Client: The target is the BIG2 domain of ice-binding protein 1 from Shewanella frigidimarina: TALAITPVNPSLAKGLTKQFMATGTYSDGTSPDVTTSVTWSSANTLVATVNASGLASGVAIGSSIITASLGS

The starting design is an antibody Fv: VH: QVQLVQSGAEVKKPGASVKVSCKASGYNFLMHNIHWVRQAPGQGLEWIGYIIAVFGYAYYNQKFKNRVTMTRDTSTSTAYMELSRLRSEDTAVYYCARQELNTRYYAAVLDIWGQGTTLTVSS VL: DIQMTQSPSSLSASVGDRVTITCKASQSLSDNGVNYLNWYQQKPGKAPKLLIYAASNLQSGVPSRFSGSGSGTDFTLTISPVQAEDFATYYCQQVYTKPLTFGAGTKLELK

Structure prediction before any mutation:
């Protein structure tokens, strides 16, 4: 099984939001949207935050890595 | 049509383990999560955790993390919850519930529930 | 963990009444216009049934006499007019952060 996220390398203005999406793929090709099921994190929350549903919010100018993972 | 059917009532002694099953039908099992929620007699609802069917990965309420294991069998569309080192306070009805995904970016909406499995833990 | 406080713990009503049930969270359940709060109905001996999701969205098949409102920390379920089949216990549930937590319930009884 595999986990993939979109968008890849987005730009987000301060004060605006961007919805990230996560997709899981099973061996038979079944590919559910798992956006609300996985753990989201932002590497630099002073630049961007992300909530548990994958919605990112711009806080300040800079860059941050948004990660979807299984587990904390 | 869409339904979750749980295994029958259990009576256990303290220290034992129980494994409850939850068989899904009428929908694609891999497309949804299954949550487990319990209710002690005369009490409210308590969230135990959920399993992501596509991955077989589970998230547990920390209260239960060392005693609960959630698994699933994709070939039978069945989710399982095993609770170990049982105590009298584990006496409750245990429900499985499907997380609906029609609100794509909204977290857990538990739209379909199993009928519940009664667990009694007594000496 | 987010604590959910429901009030009242119980109330009595007659068929035709308007009732309100409140749910208060220990921290905001709102983020960018989304309210991470669901309402469920449970009749004795039965599993809970979803009524309202995201504070105000009526689940398919649920009568329009049920409505939800609120944001932030304060949420309300309204039943108007109450029908005979509405005598049950009602639970709110926050789905903002894990562990997901329920209110203690509000029992609606026939007067």
């Amino acid at each position: 099984t595999a986990l993939a996220i979109t968008p890849v390398n987005p730009s987000l203005a301060k004060g605006l939001t961007k919805q990230f999406m996560a997709t899981g793929t099973y061996s038979d090709g079944t590919s559910p949207d798992v956006t609300t099921s996985v753990t989201w994190s932002s590497a630099n929350t002073l630049v961007a935050t992300v909530n548990a549903s994958g919605l990112a919010s711009g806080v300040a100018i800079g860059s941050s890595i948004i990660t979807a993972s299984l587990g904390s | 049509q869409v339904q979750l059917v749980q295994s029958g009532a259990e009576v256990k002694k303290p220290g034992a383990s129980v494994k409850v099953s939850c068989k899904a039908s009428g929908y694609n099992f891999l497309m949804h999560n299954i949550h487990w929620v319990r209710q002690a007699p005369g009490q409210g609802l308590e969230w135990i955790g959920y399993i992501i069917a596509v991955f077989g990965y589970a998230y547990y309420n920390q209260k239960f993390k060392n005693r609960v294991t959630m698994t699933r069998d994709t070939s039978t569309s069945t989710a399982y919850m095993e609770l170990s080192r049982l105590r009298s306070e584990d006496t409750a009805v245990y429900y499985c519930a499907r997380q609906e995904l029609n609100t794509r970016y909204y977290a857990a909406v538990l739209d379909i529930w199993g009928q519940g499995t009664t667990l009694t833990v007594s000496s | 963990d987010i604590q959910m406080t429901q009030s009242p713990s119980s109330l009595s009503a007659s068929v035709g009444d308007r009732v309100t049930i409140t749910c208060k969270a220990s921290q905001s359940l709102s983020d960018n216009g989304v309210n991470y709060l669901n309402w469920y109905q449970q009749k004795p001996g039965k599993a809970p049934k979803l009524l309202i999701y995201a504070a105000s969205n009526l689940q398919s098949g649920v009568p329009s006499r049920f409505s939800g409102s609120g944001s932030g920390t304060d949420f309300t379920l309204t039943i108007s007019p109450v029908q005979a089949e509405d005598f049950a216990t009602y639970y709110c549930q926050q789905v903002y952060t894990k562990p997901l937590t329920f209110g203690a319930g509000t029992k609606l009884e026939l007067k």

How does it sit on the target?

Consultant: Every structure and outcome here is a prediction, and no binding has been measured. Numbering runs sequentially along each chain.

In CDR-H2, heavy F55 nestles among target T1, A2, L3, G24, V34 and L70, with heavy Y50, Y57 and Y59 hydrogen bonding to the target's backbone. Heavy L30 and M31 cover target Y26, T30 and P32, while heavy N33 and Q99 bond to target S37 and T36. Heavy Y105 lies over target Q19, M21 and T35, and light D31 and Y36 both bond to target N51.

Client: What does heavy R104G do?

Consultant: It is expected to hurt, though with some doubt. The CDR-H3 arginine only grazes target M21 and D33, yet with glycine the antibody has no reliable placement. Such faint contacts don't explain that; perhaps glycine makes the loop too flexible.

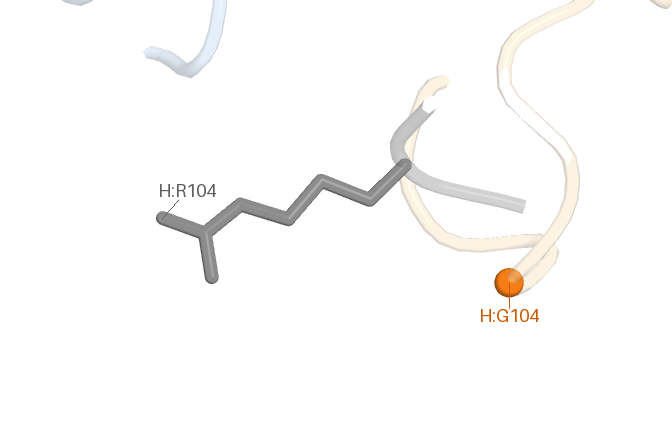
Heavy R104G, with the old binder laid onto the new pose, the old side chain gray and the new orange; target residues, blue in close-ups, are too distant to draw. Throughout, dashed lines are the polar contacts of just the one model drawn; the description keeps to bonds found in a majority of the models.

Client: And light K98R?

Consultant: This replacement is predicted to be helpful, and the design becomes the current lead. The CDR-L3 lysine has no lasting contact with the target, whereas arginine hydrogen bonds to target T39. Its broad guanidinium group probably offers the threonine a better-placed donor.

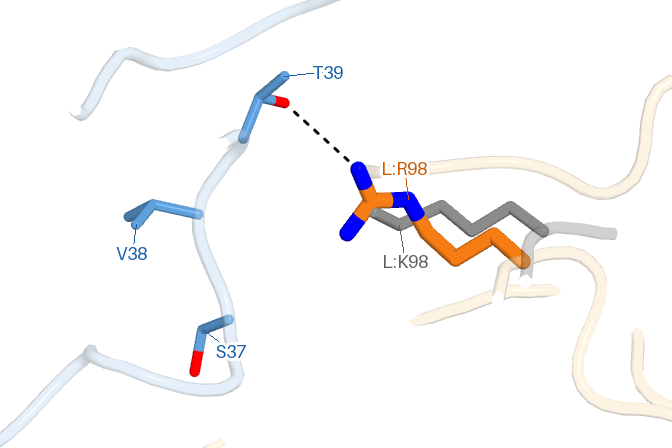
Light K98R beside target S37, V38 and T39.

Client: How about heavy M31E?

Consultant: It is predicted to be harmless but no improvement, so methionine stays. Glutamate only brushes target T30 and P32, where methionine rests firmly. The bond from light R98 to target T39 also goes, but new bonds from heavy N102 and Y106 to target D33 may compensate.

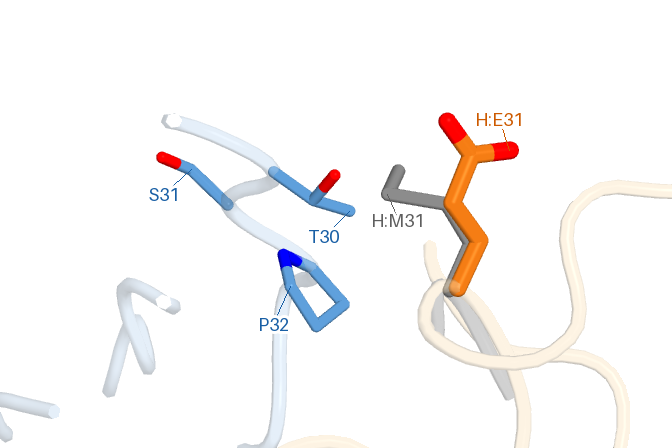
Heavy M31E near target T30, S31 and P32.

Client: What if heavy L30H and M31N come together?

Consultant: The pair is expected to hurt. Histidine keeps leucine's contact with target Y26 and adds hydrogen bonds to target D28 and T30, but asparagine gives up methionine's close fit against target T30 and P32. Nonpolar packing may be worth more here than extra polar bonds, though neither replacement can be blamed alone.

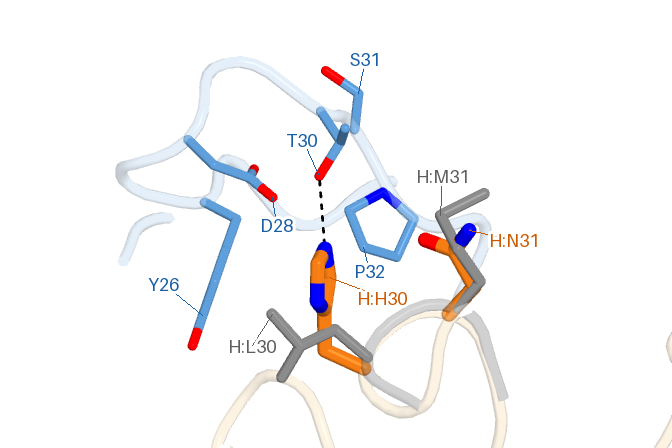
Heavy L30H and M31N with target Y26, D28, T30 and P32.

Client: What happens with heavy Q99H?

Consultant: That is expected to help, and it joins light R98 in the current lead. Like glutamine, histidine hydrogen bonds to target T36, but it also presses against that residue. A flat, less flexible polar side chain seems to suit this CDR-H3 position, even though heavy Y106 loses a backbone bond to target S53.

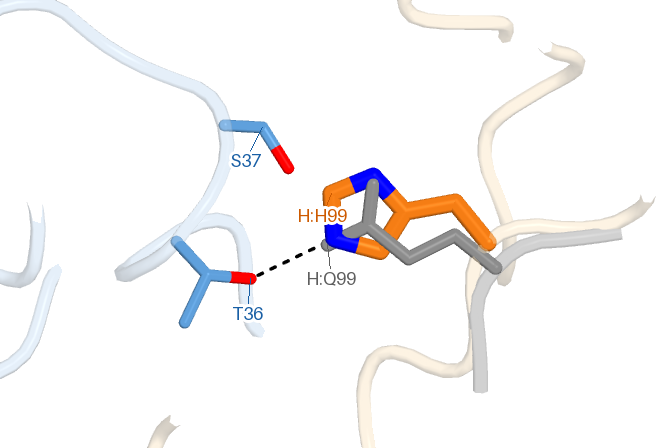
Heavy Q99H beside target T36 and S37.

Client: How does light D31I fare?

Consultant: It is predicted to be harmful. In CDR-L1, aspartate hydrogen bonds to target N51 and leans on target L55. Isoleucine touches both, but its side chain cannot form the bond, which likely leaves the target's amide short of a partner.

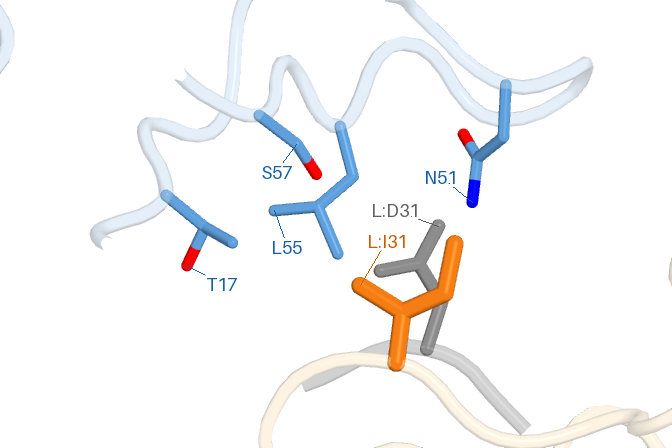
Light D31I among target T17, N51, L55 and S57.

Client: And light R98H?

Consultant: This design is expected to hurt. The hydrogen bond to target T39 disappears, and histidine, presumably too short, finds no stable contact in its place. CDR-H3 shifts as well, with heavy Y105 moving onto target Q19, M21 and T35.

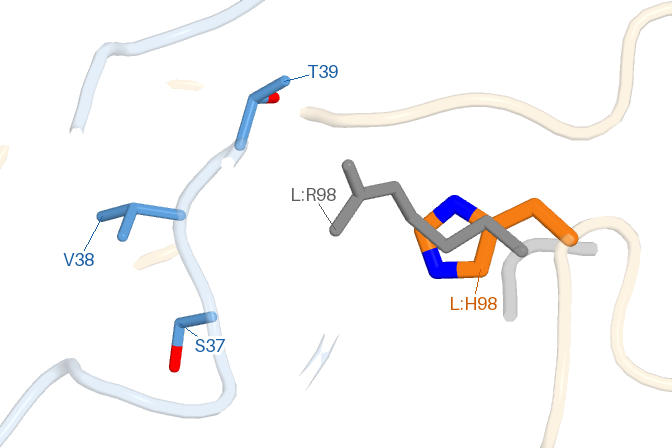
Light R98H with target S37, V38 and T39.

Client: What about heavy Y106G?

Consultant: The replacement is predicted to be harmful. In the current lead, this tyrosine covers target Q19, M21 and T35, the patch that heavy Y105 occupies in the starting design. Glycine offers only a backbone hydrogen bond to target S53, apparently a poor exchange for the surface an aromatic ring buries.

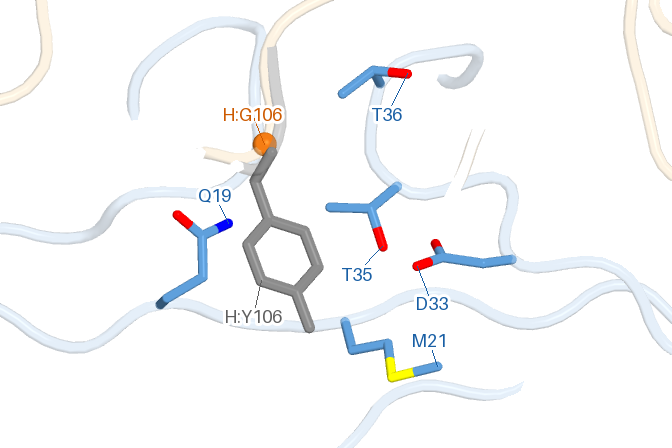
Heavy Y106G near target Q19, M21, D33 and T35.

Client: What does light N32L bring?

Consultant: It is expected to hurt. Leucine keeps asparagine's contact with target T17 and reaches target L55, while light D31 loses its own contact with that leucine. The contacts give no clear reason, although the new side chain may displace its neighbour.

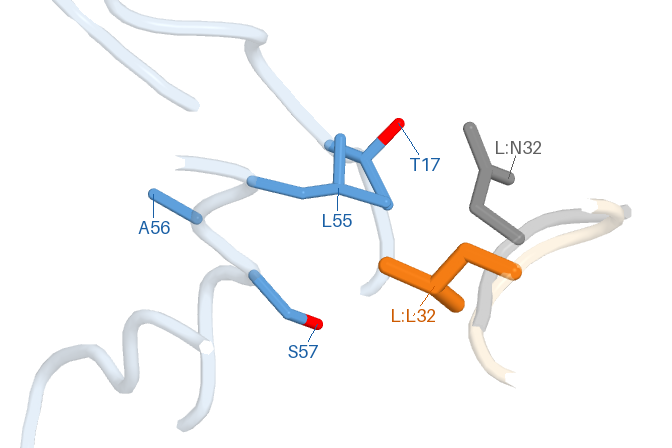
Light N32L beside target T17, L55, A56 and S57.

Client: And heavy N28Q?

Consultant: It is predicted to be harmless, with no gain, and isn't carried forward. Asparagine merely skims target T30, and glutamine makes no persistent contact. This position at the rim seems to contribute little with either amide.

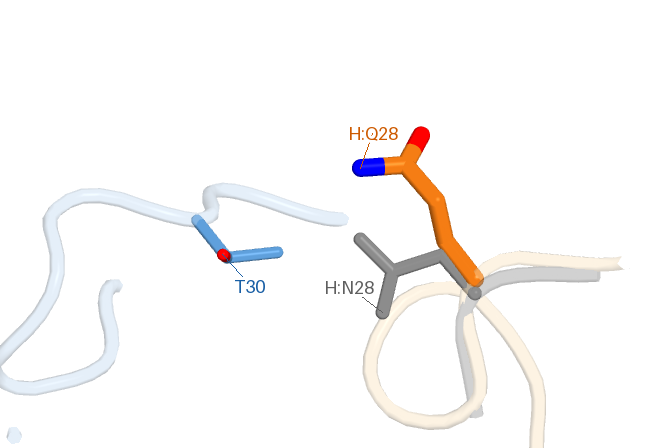
Heavy N28Q with target T30.

Client: How does heavy L101V compare?

Consultant: It is expected to make little difference, so leucine remains. Both side chains rest against target D33, which suggests that a smaller branched residue is enough for that contact.

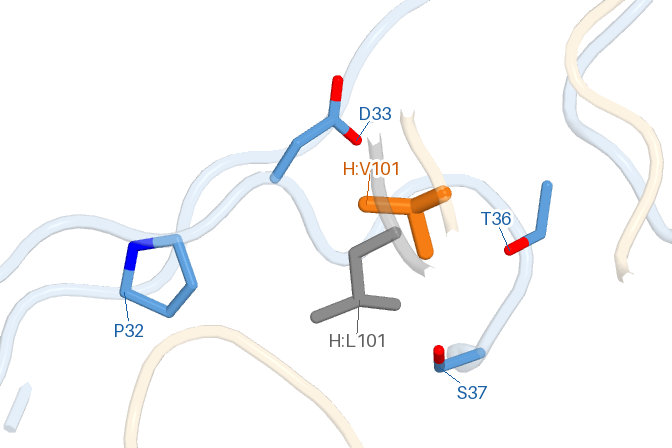
Heavy L101V near target P32, D33, T36 and S37.

Client: What about heavy N33D with light V95N?

Consultant: Together they are predicted to be helpful, and both enter the current lead. Heavy D33 hydrogen bonds to target S37 as asparagine does, and light N95, like valine, hardly reaches target S53. These unchanged contacts don't explain the gain. A charged carboxylate may accept a stronger bond from serine, but no design separates the two replacements.

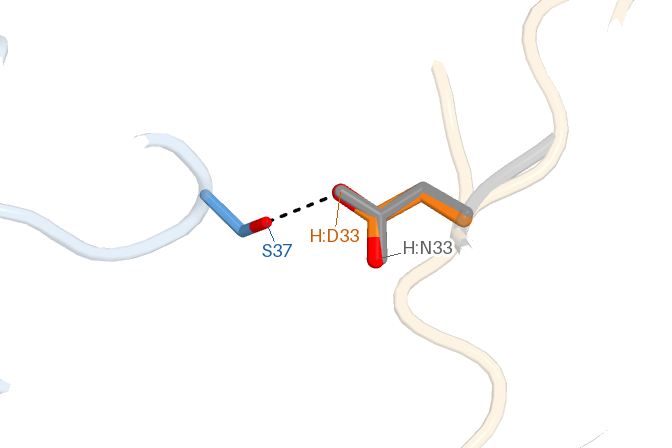
Heavy N33D beside target S37.

Client: And heavy L101I with heavy A108G?

Consultant: This design is predicted to be harmless, leaving the current lead as it is. Isoleucine preserves leucine's packing against target D33 and T36, and heavy position 108 stays at the fringe of target T36. Heavy H99 loses its packing there and heavy Y106 its bond to target D33, with no evident net cost.

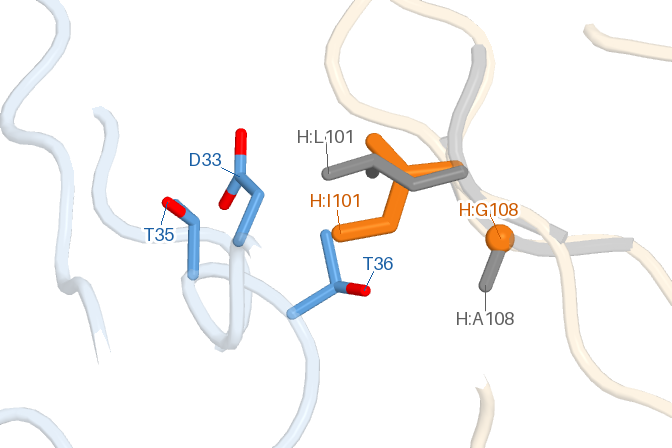
Heavy L101I and A108G with target D33, T35 and T36.

Client: What does light Y36L do?

Consultant: It is expected to hurt badly. Tyrosine hydrogen bonds to target N51 and lies against target S53; with leucine, no trustworthy arrangement of the complex emerges. Leucine lacks both the reach and the hydroxyl, so the tyrosine looks like an anchor for the light chain.

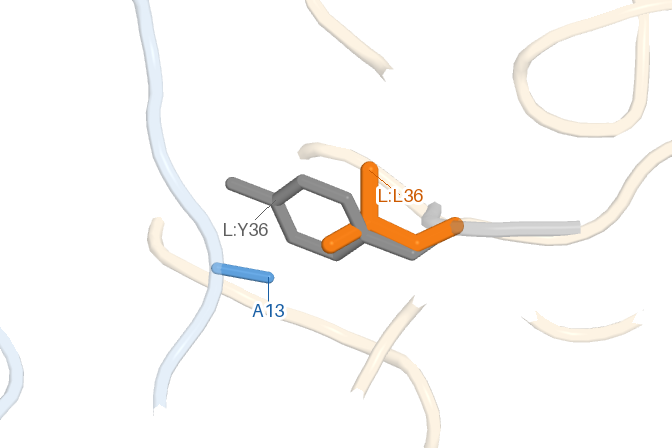
Light Y36L, with the old binder laid onto the new pose and target A13 drawn.

Client: How about heavy Y106L with light D31H?

Consultant: The combination is predicted to be very harmful. Leucine abandons tyrosine's contacts with target Q19, M21, T35 and D33, and only grazes target T36. Heavy H99 also loses its hold on target T36. Light H31 still bonds to target N51 and touches target L55, so the missing tyrosine is the likelier cause, though the pairing leaves that open.

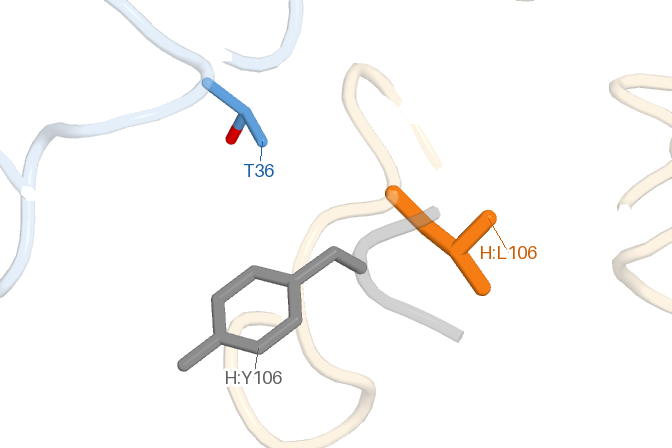
Heavy Y106L near target T36, with the old binder laid onto the new pose.

Client: What does heavy L101V do now that heavy D33 and light N95 are present?

Consultant: Again it is predicted to be harmless, and it isn't adopted. Leucine here touches target D33 and T36. Valine retains only the latter, while heavy Y106 settles against target D33 and perhaps fills the gap.

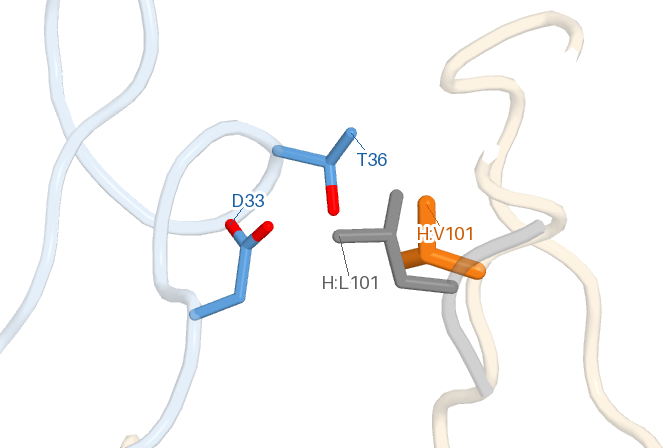
Heavy L101V beside target D33 and T36.

Client: And light D31L?

Consultant: That is expected to hurt. Leucine sits against target T17 and L55 but forfeits aspartate's bond to target N51. Farther off, heavy Y59 loses bonds to target T39 and G71 as contacts form with target S72. Taken with the isoleucine result, this suggests that light position 31 needs a hydrogen-bonding side chain.

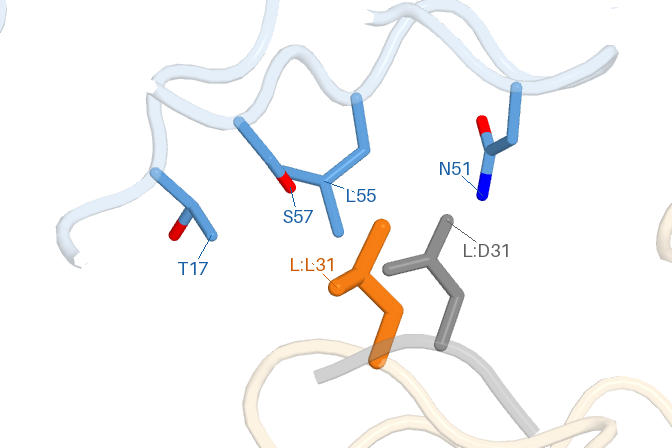
Light D31L among target T17, N51, L55 and S57.

Client: What about heavy M31G with light R98F?

Consultant: The pair is predicted to be severely harmful, and the antibody can no longer be placed with confidence. Glycine removes the side chain that covers target T30 and P32, and phenylalanine cannot supply arginine's bond to target T39. Either loss, or both, could be responsible.

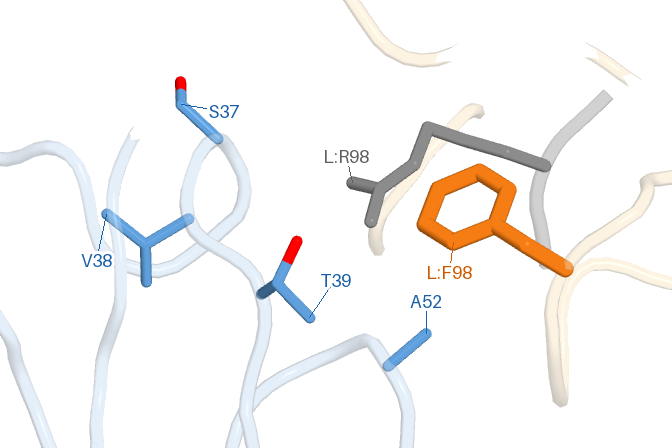
Light R98F with target S37, V38, T39 and A52.

Client: Which design comes out best overall?

Consultant: The one carrying heavy N33D and Q99H with light V95N and K98R. It is predicted to be far better than the start, with moderate confidence in the modelled interface. Its sequence is: VH: QVQLVQSGAEVKKPGASVKVSCKASGYNFLMHDIHWVRQAPGQGLEWIGYIIAVFGYAYYNQKFKNRVTMTRDTSTSTAYMELSRLRSEDTAVYYCARHELNTRYYAAVLDIWGQGTTLTVSS VL: DIQMTQSPSSLSASVGDRVTITCKASQSLSDNGVNYLNWYQQKPGKAPKLLIYAASNLQSGVPSRFSGSGSGTDFTLTISPVQAEDFATYYCQQNYTRPLTFGAGTKLELK

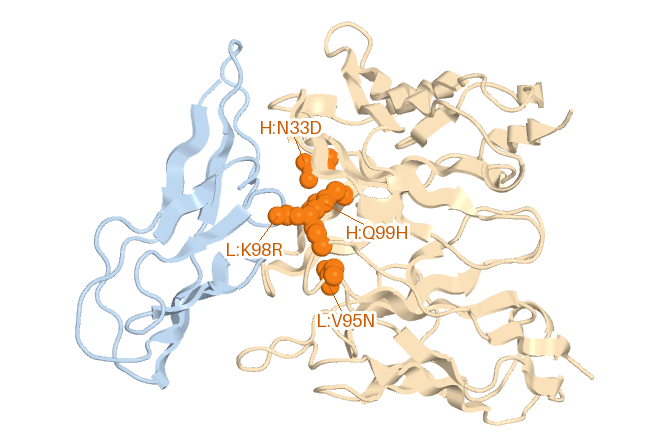
The whole final complex, with the target pale blue, the binder pale orange and the side chains that differ from the start as orange spheres.

Client: So what does this target want from a binder?

Consultant: The predictions favor well-placed polar partners for its exposed hydroxyls: histidine at heavy 99 for target T36, and a long donor, arginine, at light 98 for target T39. Aspartate at heavy 33 serves target S37, though its benefit is seen only alongside light N95. At target N51, they favor tyrosine at light 36 and a hydrogen-bonding residue such as aspartate at light 31.

Around those bonds, they favor an aromatic ring at heavy 106 over target Q19, M21 and T35, and nonpolar packing from heavy L30 and M31, although glutamate is tolerated at the latter. Heavy F55, Y50, Y57 and Y59 supply much of the modelled interface, but no replacement tests them. Heavy 101 accepts other branched nonpolar residues, and heavy 28 accepts either amide.

The predictions argue against aliphatic replacements at light 31, 32 and 36, histidine at light 98, removing the ring at heavy 106 and, less certainly, glycine at heavy 104. On this surface, trading a hydrogen bond to target N51 for hydrophobic contact is expected to hurt.